# Mutating a nanobody against a PTS EIIB type-3 domain-containing protein

Target, a PTS EIIB type-3 domain-containing protein: MKKIYLFCSAGMSTSMLAQEMQNVADAHGLPLEVKAYSHSKIGDIVEQLHPDCILLGPQVKYLYEETNRRFKETAPVAVIDASDYGMMNGEKVLKTAIKLIKSFKK

Starting nanobody, numbered sequentially along the chain: QVQLQESGGGLVQAGGSLRLSCAASGSTIDDIRMGWYRQAPGKQRELVAVIYLDATKYADSVKGRFTISRDNAKNTVYLQMDSLRPEDTAVYYCNALDFFNGGEEYWGQGTQVTVSS

Modelled complex:
Amino acid sequence: MKKIYLFCSAGMSTSMLAQEMQNVADAHGLPLEVKAYSHSKIGDIVEQLHPDCILLGPQVKYLYEETNRRFKETAPVAVIDASDYGMMNGEKVLKTAIKLIKSFKK
Amino acid sequence: QVQLQESGGGLVQAGGSLRLSCAASGSTIDDIRMGWYRQAPGKQRELVAVIYLDATKYADSVKGRFTISRDNAKNTVYLQMDSLRPEDTAVYYCNALDFFNGGEEYWGQGTQVTVSS
Repeated sequence: MKKIYLFCSAGMSTSMLAQEMQNVADAHGLPLEVKAYSHSKIGDIVEQLHPDCILLGPQVKYLYEETNRRFKETAPVAVIDASDYGMMNGEKVLKTAIKLIKSFKK
Repeated sequence: QVQLQESGGGLVQAGGSLRLSCAASGSTIDDIRMGWYRQAPGKQRELVAVIYLDATKYADSVKGRFTISRDNAKNTVYLQMDSLRPEDTAVYYCNALDFFNGGEEYWGQGTQVTVSS
């Protein structure tokens, strides 16, 4: 099961985007797990659960440099495109995450 | 367009093993969700196993007995079937789903697996 985790300020929008991405994965039978967590939990969640892709909501894009510095050797880190986030384009965000996983080299 | 050709089916006694192969052509399978489905007489086609980005998922009825794998260099997917039971008797179909190309699905012609008691 590949793990794609979203981190943002606490809010319903990030959970709804994660659920939309999960619905897309399930509709295509992809063995992917998509979950949303509070940005305050990035360290604990990444170290405990070892996601294969780390996505930051646009509202917390200021966390990108530190998050990438800390975890780039274990998983790709990216900021979700603000338009995709605002439009709840779960399919496009999921495709972006899959491309990151595919191209990731330790 | 992805073309799929299964091989490796046949008759085997209960407790035996078979290895199915699915050779793909027309596209590389790196990004493709590959899977095996089966259909027993009088039943609906059911999922057996899928593989995508090296993540796998199995039907509960085959967990611990069947293993899906792929060899990207050979563009081939395998189903290793161990500890076979008469209930595994079915036509086994290779399946490919191209998520990045509109979710297009492709199917092989199927290979018969018959497990005698």

All structures and effects here were predicted, and no binding measurements were involved.

## Trial 1: R33Y

The binder's Arg33, in CDR1, hydrogen-bonded to the backbone of target His28 and lay against target Leu30. Compared with the starting design, R33Y was predicted to make a far poorer binder.

The variant could not be placed reliably on the target. A rigid tyrosine probably could not reproduce arginine's reach to that backbone, and the mutation was dropped.

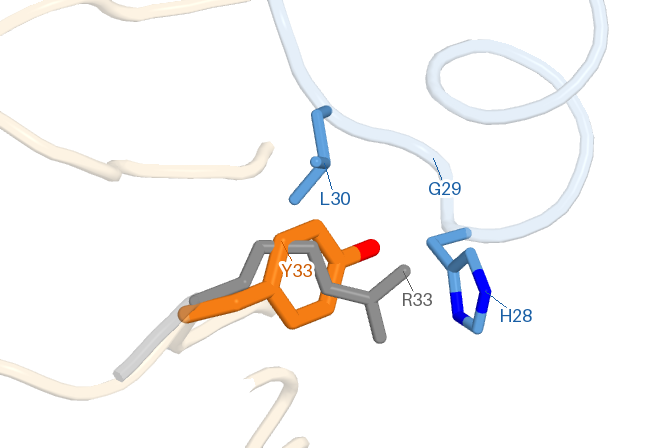
R33Y near target His28, Gly29 and Leu30, with the old side chain gray, the new one orange and target residues blue. Throughout, dashed lines are the polar contacts of just the one model drawn; only those that persist from model to model count as bonds in the text.

## Trial 2: A55D+L97P

Ala55 in CDR2 rested on target Met1 and Pro31, while Leu97 in CDR3 touched target His28. With A55D+L97P, predicted binding suffered badly.

No dependable binding mode emerged. Aspartate may have brought charge into a nonpolar spot, or proline may have distorted CDR3, but the pair did not separate these possibilities.

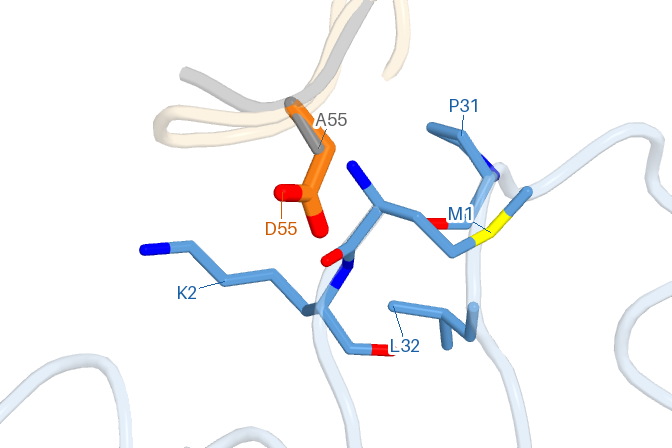
A55D, overlaid on the earlier design's pose, with target Met1, Lys2, Pro31 and Leu32.

## Trial 3: L53A

Leu53 in CDR2 packed against target Lys2 and Ile98. The L53A variant had sharply lower predicted affinity than the working design, which was still the starting sequence.

Its position on the target was uncertain. Alanine was presumably too short to bridge the isoleucine and the hydrocarbon stem of the lysine.

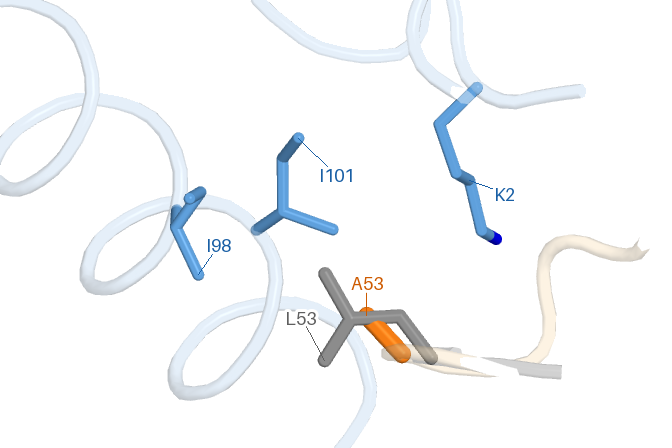
L53A beside target Lys2, Ile98 and Ile101.

## Trial 4: A55G+F100L

Ala55 contacted target Met1 and Pro31, and Phe100 in CDR3 lay across target Lys95, Ile98 and Lys99. In the A55G+F100L variant, the binder's modelled hold on the target was essentially unchanged.

Leu100 kept the phenylalanine's partners, Gly55 only grazed target Met1, Lys2 and Pro31, and binder Val50 picked up Pro31. The mutations could have been individually neutral or could have cancelled out. The working design stayed as it was.

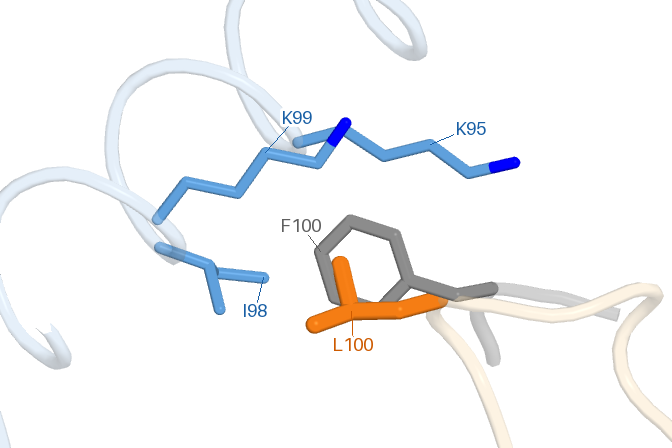
F100L with target Lys95, Ile98 and Lys99.

## Trial 5: F100Q

The Phe100 ring covered Lys95, Ile98 and Lys99 on a target helix. Relative to the working design, F100Q was predicted to be about neutral for binding.

Gln100 gave up Ile98 but still lay along both lysines and hydrogen-bonded to the Lys95 backbone. Binder Asp30 also gained a salt bridge to target Lys102. These polar gains may have offset the lost packing, but the mutation was not kept.

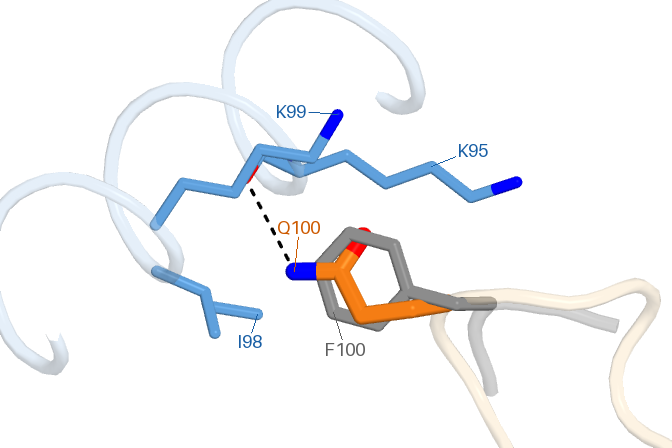
F100Q next to target Lys95, Ile98 and Lys99.

## Trial 6: L53Q

Leu53 made nonpolar contact with target Lys2 and Ile98. Against the working design, L53Q was predicted to leave a much poorer binder.

The model found no convincing placement. Glutamine is about as large as leucine, so together with L53A this suggested that the site needed hydrophobic character as well as size.

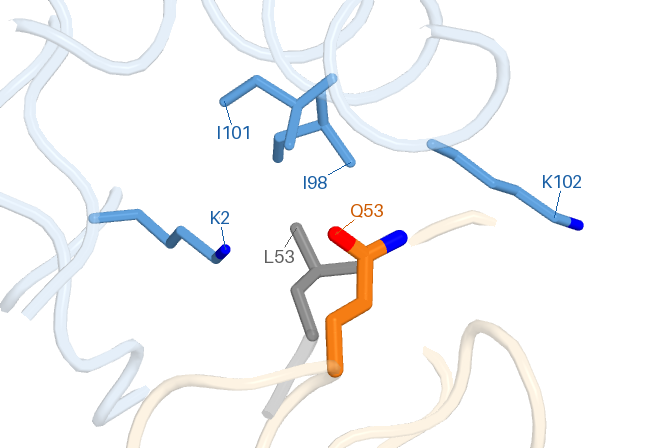
L53Q, overlaid on the earlier design's pose, among target Lys2, Ile98, Ile101 and Lys102.

## Trial 7: D31G+L97D

Binder Asp31 in CDR1 leaned on target Lys102 and formed a salt bridge with it, and Leu97 touched target His28. With D31G+L97D, computed binding deteriorated severely.

Again there was no trustworthy complex to inspect. Removing the salt bridge and replacing a nonpolar contact with a charge were both plausible causes.

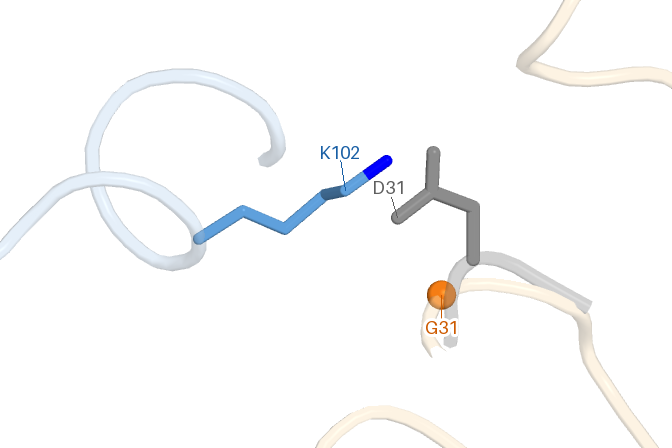
D31G near target Lys102.

## Trial 8: F100L

Phe100, which sat on target Lys95, Ile98 and Lys99, was this time mutated to leucine alone. The variant's predicted affinity rose above that of the working design.

Leu100 touched the same residues, so the contacts did not explain the gain, though a smaller, flexible side chain may have fitted between the lysine stems more easily. The result also implied that A55G had cancelled this benefit in trial 4. F100L entered the working design.

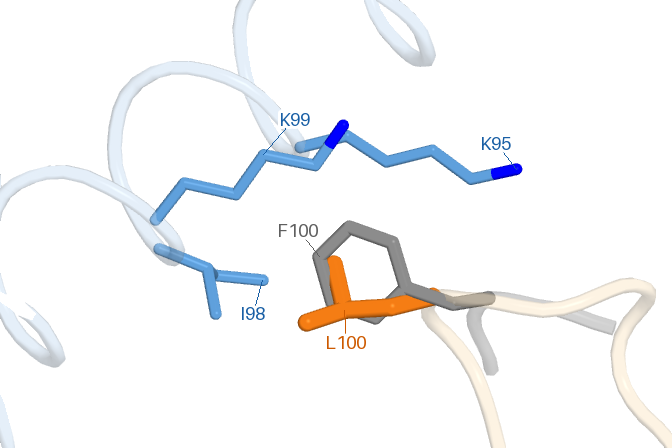
F100L against target Lys95, Ile98 and Lys99.

## Trial 9: K57M

Lys57 in CDR2 only brushed target Pro31. In the K57M variant, the binder's predicted hold was much stronger.

Met57 settled onto target Gly29 and Pro31, and binder Val50 also packed against that proline. Methionine keeps much of lysine's reach without the charge, which probably suited this nonpolar loop. K57M joined F100L in the working design.

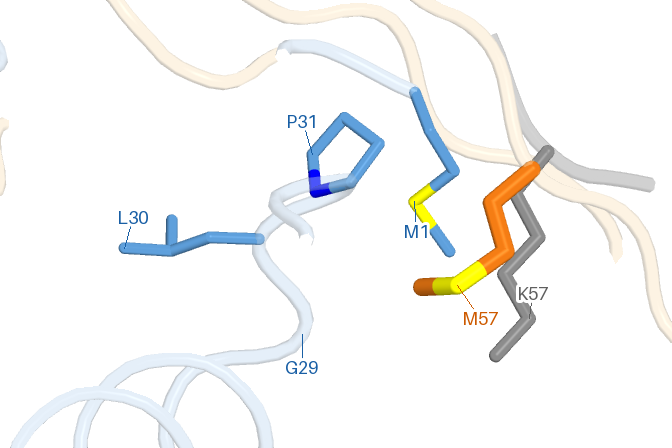
K57M by target Met1, Gly29, Leu30 and Pro31.

## Trial 10: V50K+F99Y

Val50 in CDR2 touched target Pro31. Phe99 in CDR3 nestled among target Val24, His28, Leu30, Leu94, Lys95 and Ile98. V50K+F99Y was predicted to be highly detrimental to binding.

Tyr99 kept those neighbors, while Lys50 left Pro31 for Gly29 and hydrogen-bonded to its backbone. Binder Leu53 lost target Ile98, and Met57 lost Gly29. The lysine may have disturbed CDR2 packing, or the tyrosine hydroxyl may have been costly to bury. Both were discarded.

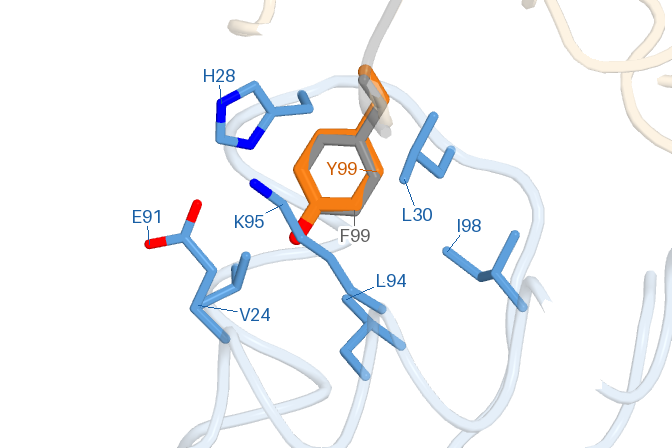
F99Y among target Val24, His28, Leu30, Leu94, Lys95 and Ile98.

## Trial 11: I32Y+E105H

Neither binder Ile32 in CDR1 nor Glu105 in CDR3 had a consistent target contact. Against the working design, I32Y+E105H was predicted to give a better binder.

The new residues made no lasting contact either, and binder Asp31 stopped packing on target Lys102 while retaining the salt bridge. The contacts thus offered no explanation, although an indirect effect on loop shape was possible. Both mutations were carried forward, with no way to credit either alone.

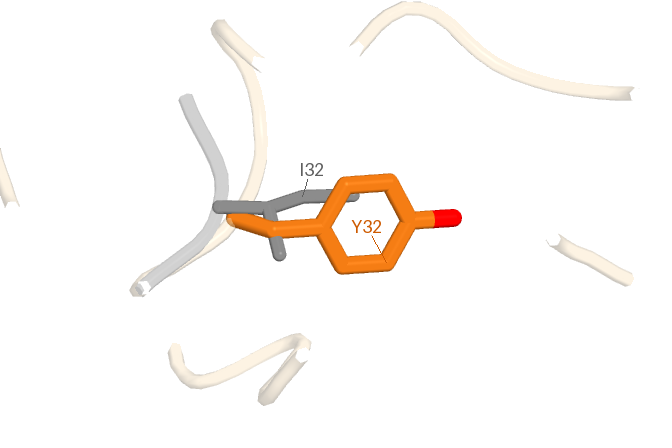
I32Y, with no target residue close enough to be drawn.

## Trial 12: A55W

The small Ala55 side chain met target Met1 and Pro31. With A55W, predicted binding suffered heavily.

Trp55 reached target Lys2, Pro31, Leu32 and Ile101. Binder Thr56 and Met57 picked up target Met1, and His105 hydrogen-bonded to target His28. However, binder Leu53 lost its packing on Lys2 and Ile98, along with a backbone hydrogen bond to Lys2. The bulky ring apparently displaced that leucine, and the new contacts did not compensate.

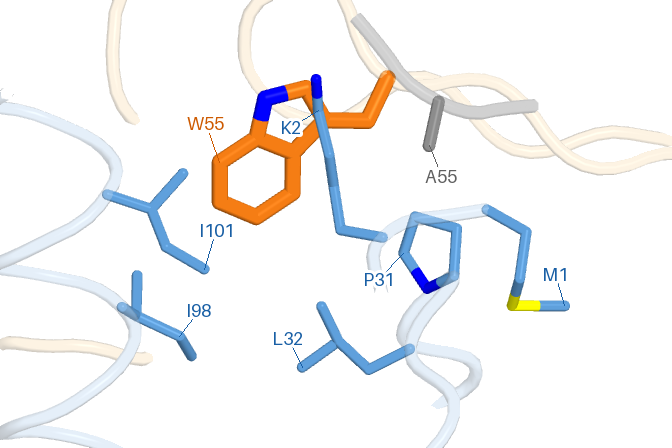
A55W with target Met1, Lys2, Pro31, Leu32, Ile98 and Ile101.

## Trial 13: M57F+L100D

Met57 lay on target Gly29 and Pro31, and Leu100 on target Lys95, Ile98 and Lys99. The predicted affinity of M57F+L100D fell far below that of the working design.

Phe57 hardly reached Pro31. Asp100 exchanged its packing for a salt bridge to target Lys102, and binder Leu53 lost a contact with target Ile101. One exposed charge pair was probably poor payment for the nonpolar contact lost at both positions.

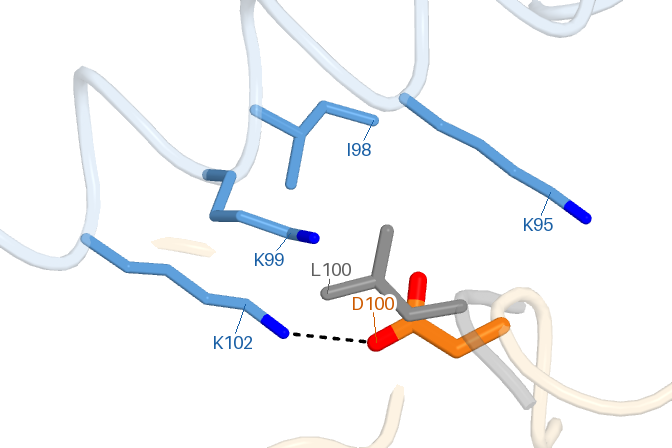
L100D near target Lys95, Ile98, Lys99 and Lys102.

## Trial 14: I29V+Y52D

Binder Ile29 in CDR1 had no regular target partner, whereas Tyr52 in CDR2 spanned target Leu30, Pro31 and Ile98. In the I29V+Y52D variant, the modelled hold was far weaker.

Val29 remained out of contact, and Asp52 kept only Pro31. Binder Val50 and Leu53 lost target Pro31 and Ile101, respectively. At target Lys102, binder Asp31 traded its salt bridge for a backbone hydrogen bond, and Leu100 gained a contact. Replacing a central ring with a short acid was the likelier cause, although it was not tested alone.

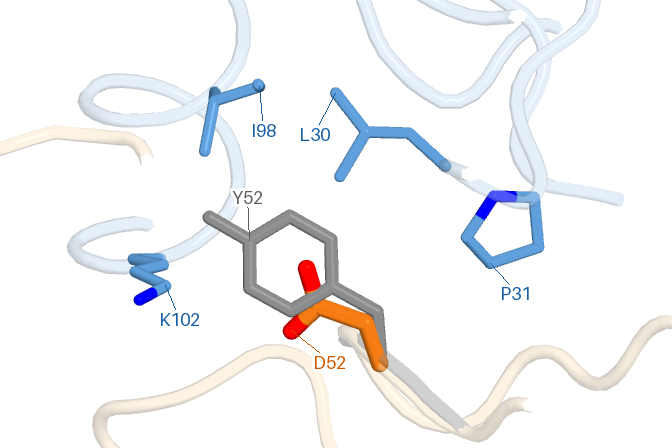
Y52D with target Leu30, Pro31, Ile98 and Lys102.

## Trial 15: D54N+L100G

Asp54 in CDR2 skimmed target Lys105, while Leu100 covered target Lys95, Ile98 and Lys99. D54N+L100G was predicted to be detrimental to binding.

Asn54 had no persistent contact, and Gly100 only just reached Lys95. Losing the leucine's packing could account for the decline, though removing a negative charge near Lys105 may have contributed.

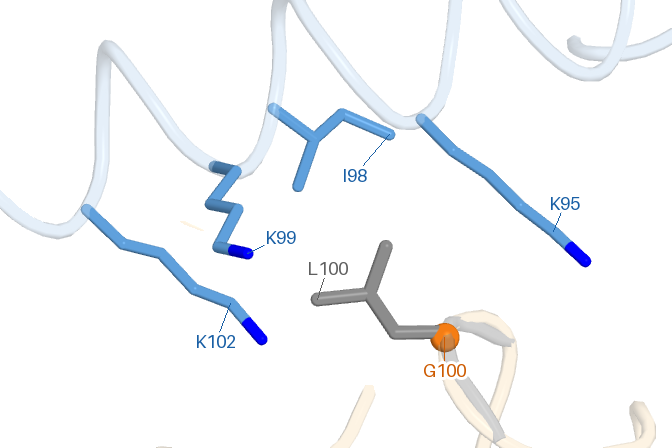
L100G beside target Lys95, Ile98, Lys99 and Lys102.

## Trial 16: D30W+F99H

Binder Asp30 lightly touched target Lys102, and Phe99 filled the site formed by target Val24, His28, Leu30, Leu94, Lys95 and Ile98. Against the working design, D30W+F99H was predicted to leave a far poorer binder.

The variant had no reliable docking position. A polar histidine probably suited the largely hydrophobic site badly, but the bulky tryptophan could not be ruled out.

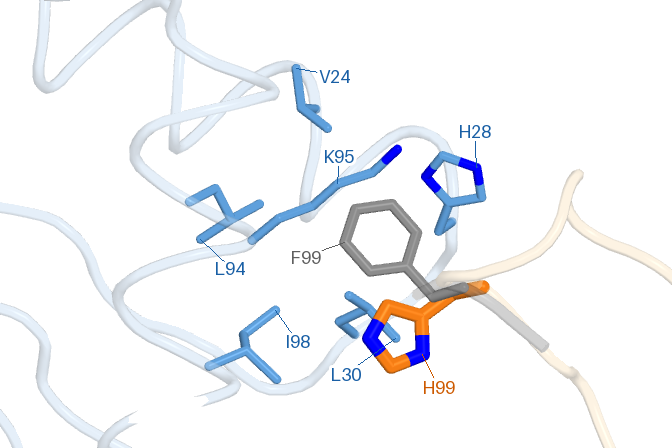
F99H among target Val24, His28, Leu30, Leu94, Lys95 and Ile98.

## Trial 17: D30S+M57L

Binder Asp30 made glancing contact with target Lys102, and Met57 rested on target Gly29 and Pro31. With D30S+M57L, predicted binding was essentially unaffected.

Ser30 made no stable contact, Leu57 packed on target Met1 and Pro31, and binder Leu53 lost target Ile101. Leucine seemed an adequate substitute for methionine, and Asp30 looked dispensable. Neither mutation was adopted.

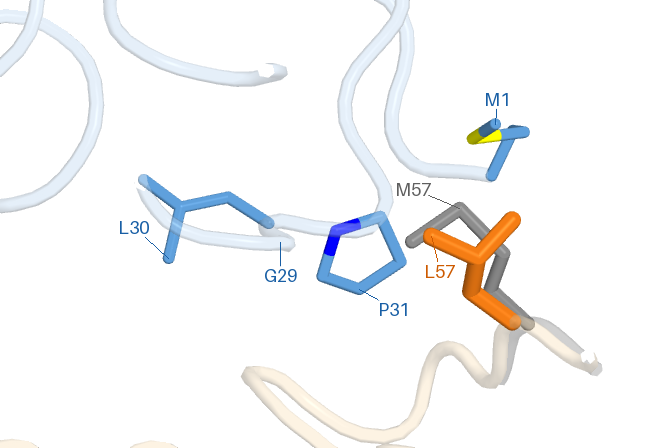
M57L with target Met1, Gly29, Leu30 and Pro31.

## Trial 18: M57L+N101G

Met57 contacted target Gly29 and Pro31, while Asn101 in CDR3 had no steady partner. The predicted affinity of M57L+N101G roughly matched that of the working design.

Leu57 held on to Pro31, and Gly101 grazed target Lys95. As in trial 17, aliphatic contact with the proline appeared to be enough. The working design was retained.

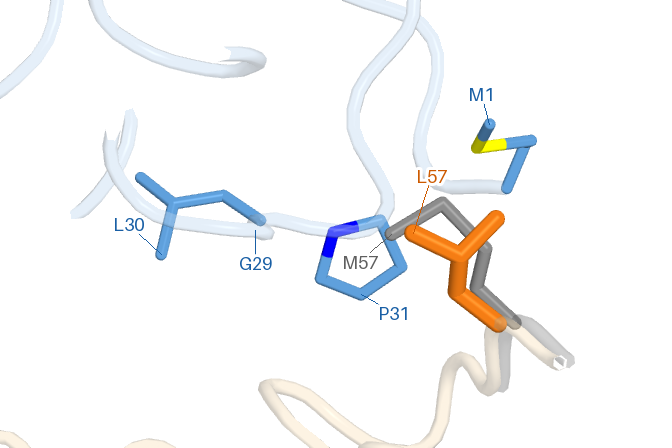
M57L near target Met1, Gly29, Leu30 and Pro31.

## The final design and what the target wants

The best design, I32Y+K57M+F100L+E105H, had a confidently modelled interface and was predicted to bind far better than the start.

Final sequence: QVQLQESGGGLVQAGGSLRLSCAASGSTIDDYRMGWYRQAPGKQRELVAVIYLDATMYADSVKGRFTISRDNAKNTVYLQMDSLRPEDTAVYYCNALDFLNGGEHYWGQGTQVTVSS

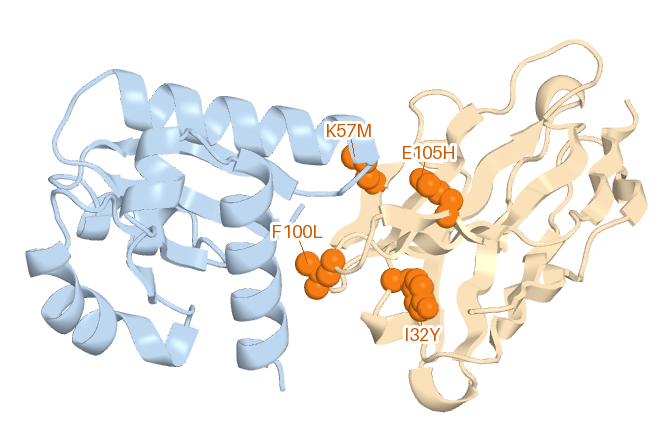
The whole final complex, with the target pale blue, the binder pale orange and side chains that differ from the start as orange spheres.

The predictions favored nonpolar coverage of the target's Gly29–Pro31 loop and the helix around Ile98. On the binder, that meant Phe99 in the hydrophobic site, Tyr52 across loop and helix, and Leu53 against target Lys2, Ile98, Ile101 and Lys102. The evidence was most direct for Leu53, since the other two were only mutated in pairs.

Around target Pro31, they favored Val50, a small alanine at binder position 55, and methionine or leucine at 57. Leucine was the best residue tried at 100, and Leu97 remained against target His28. The polar contacts to preserve were binder Arg33 to the His28 backbone, the Leu53 backbone to target Lys2 and, less certainly, Asp31 to target Lys102. Tyr32 and His105 helped as a pair, for reasons that stayed unclear.

The predictions argued against shortening Leu53 or making it polar, putting tyrosine at 33, and crowding position 55. Every variant that replaced a nonpolar contact with a charged residue also fared much worse, though each carried a second mutation. Despite this surface's many lysines, the models favored packing along their stems over giving up that packing for a salt bridge.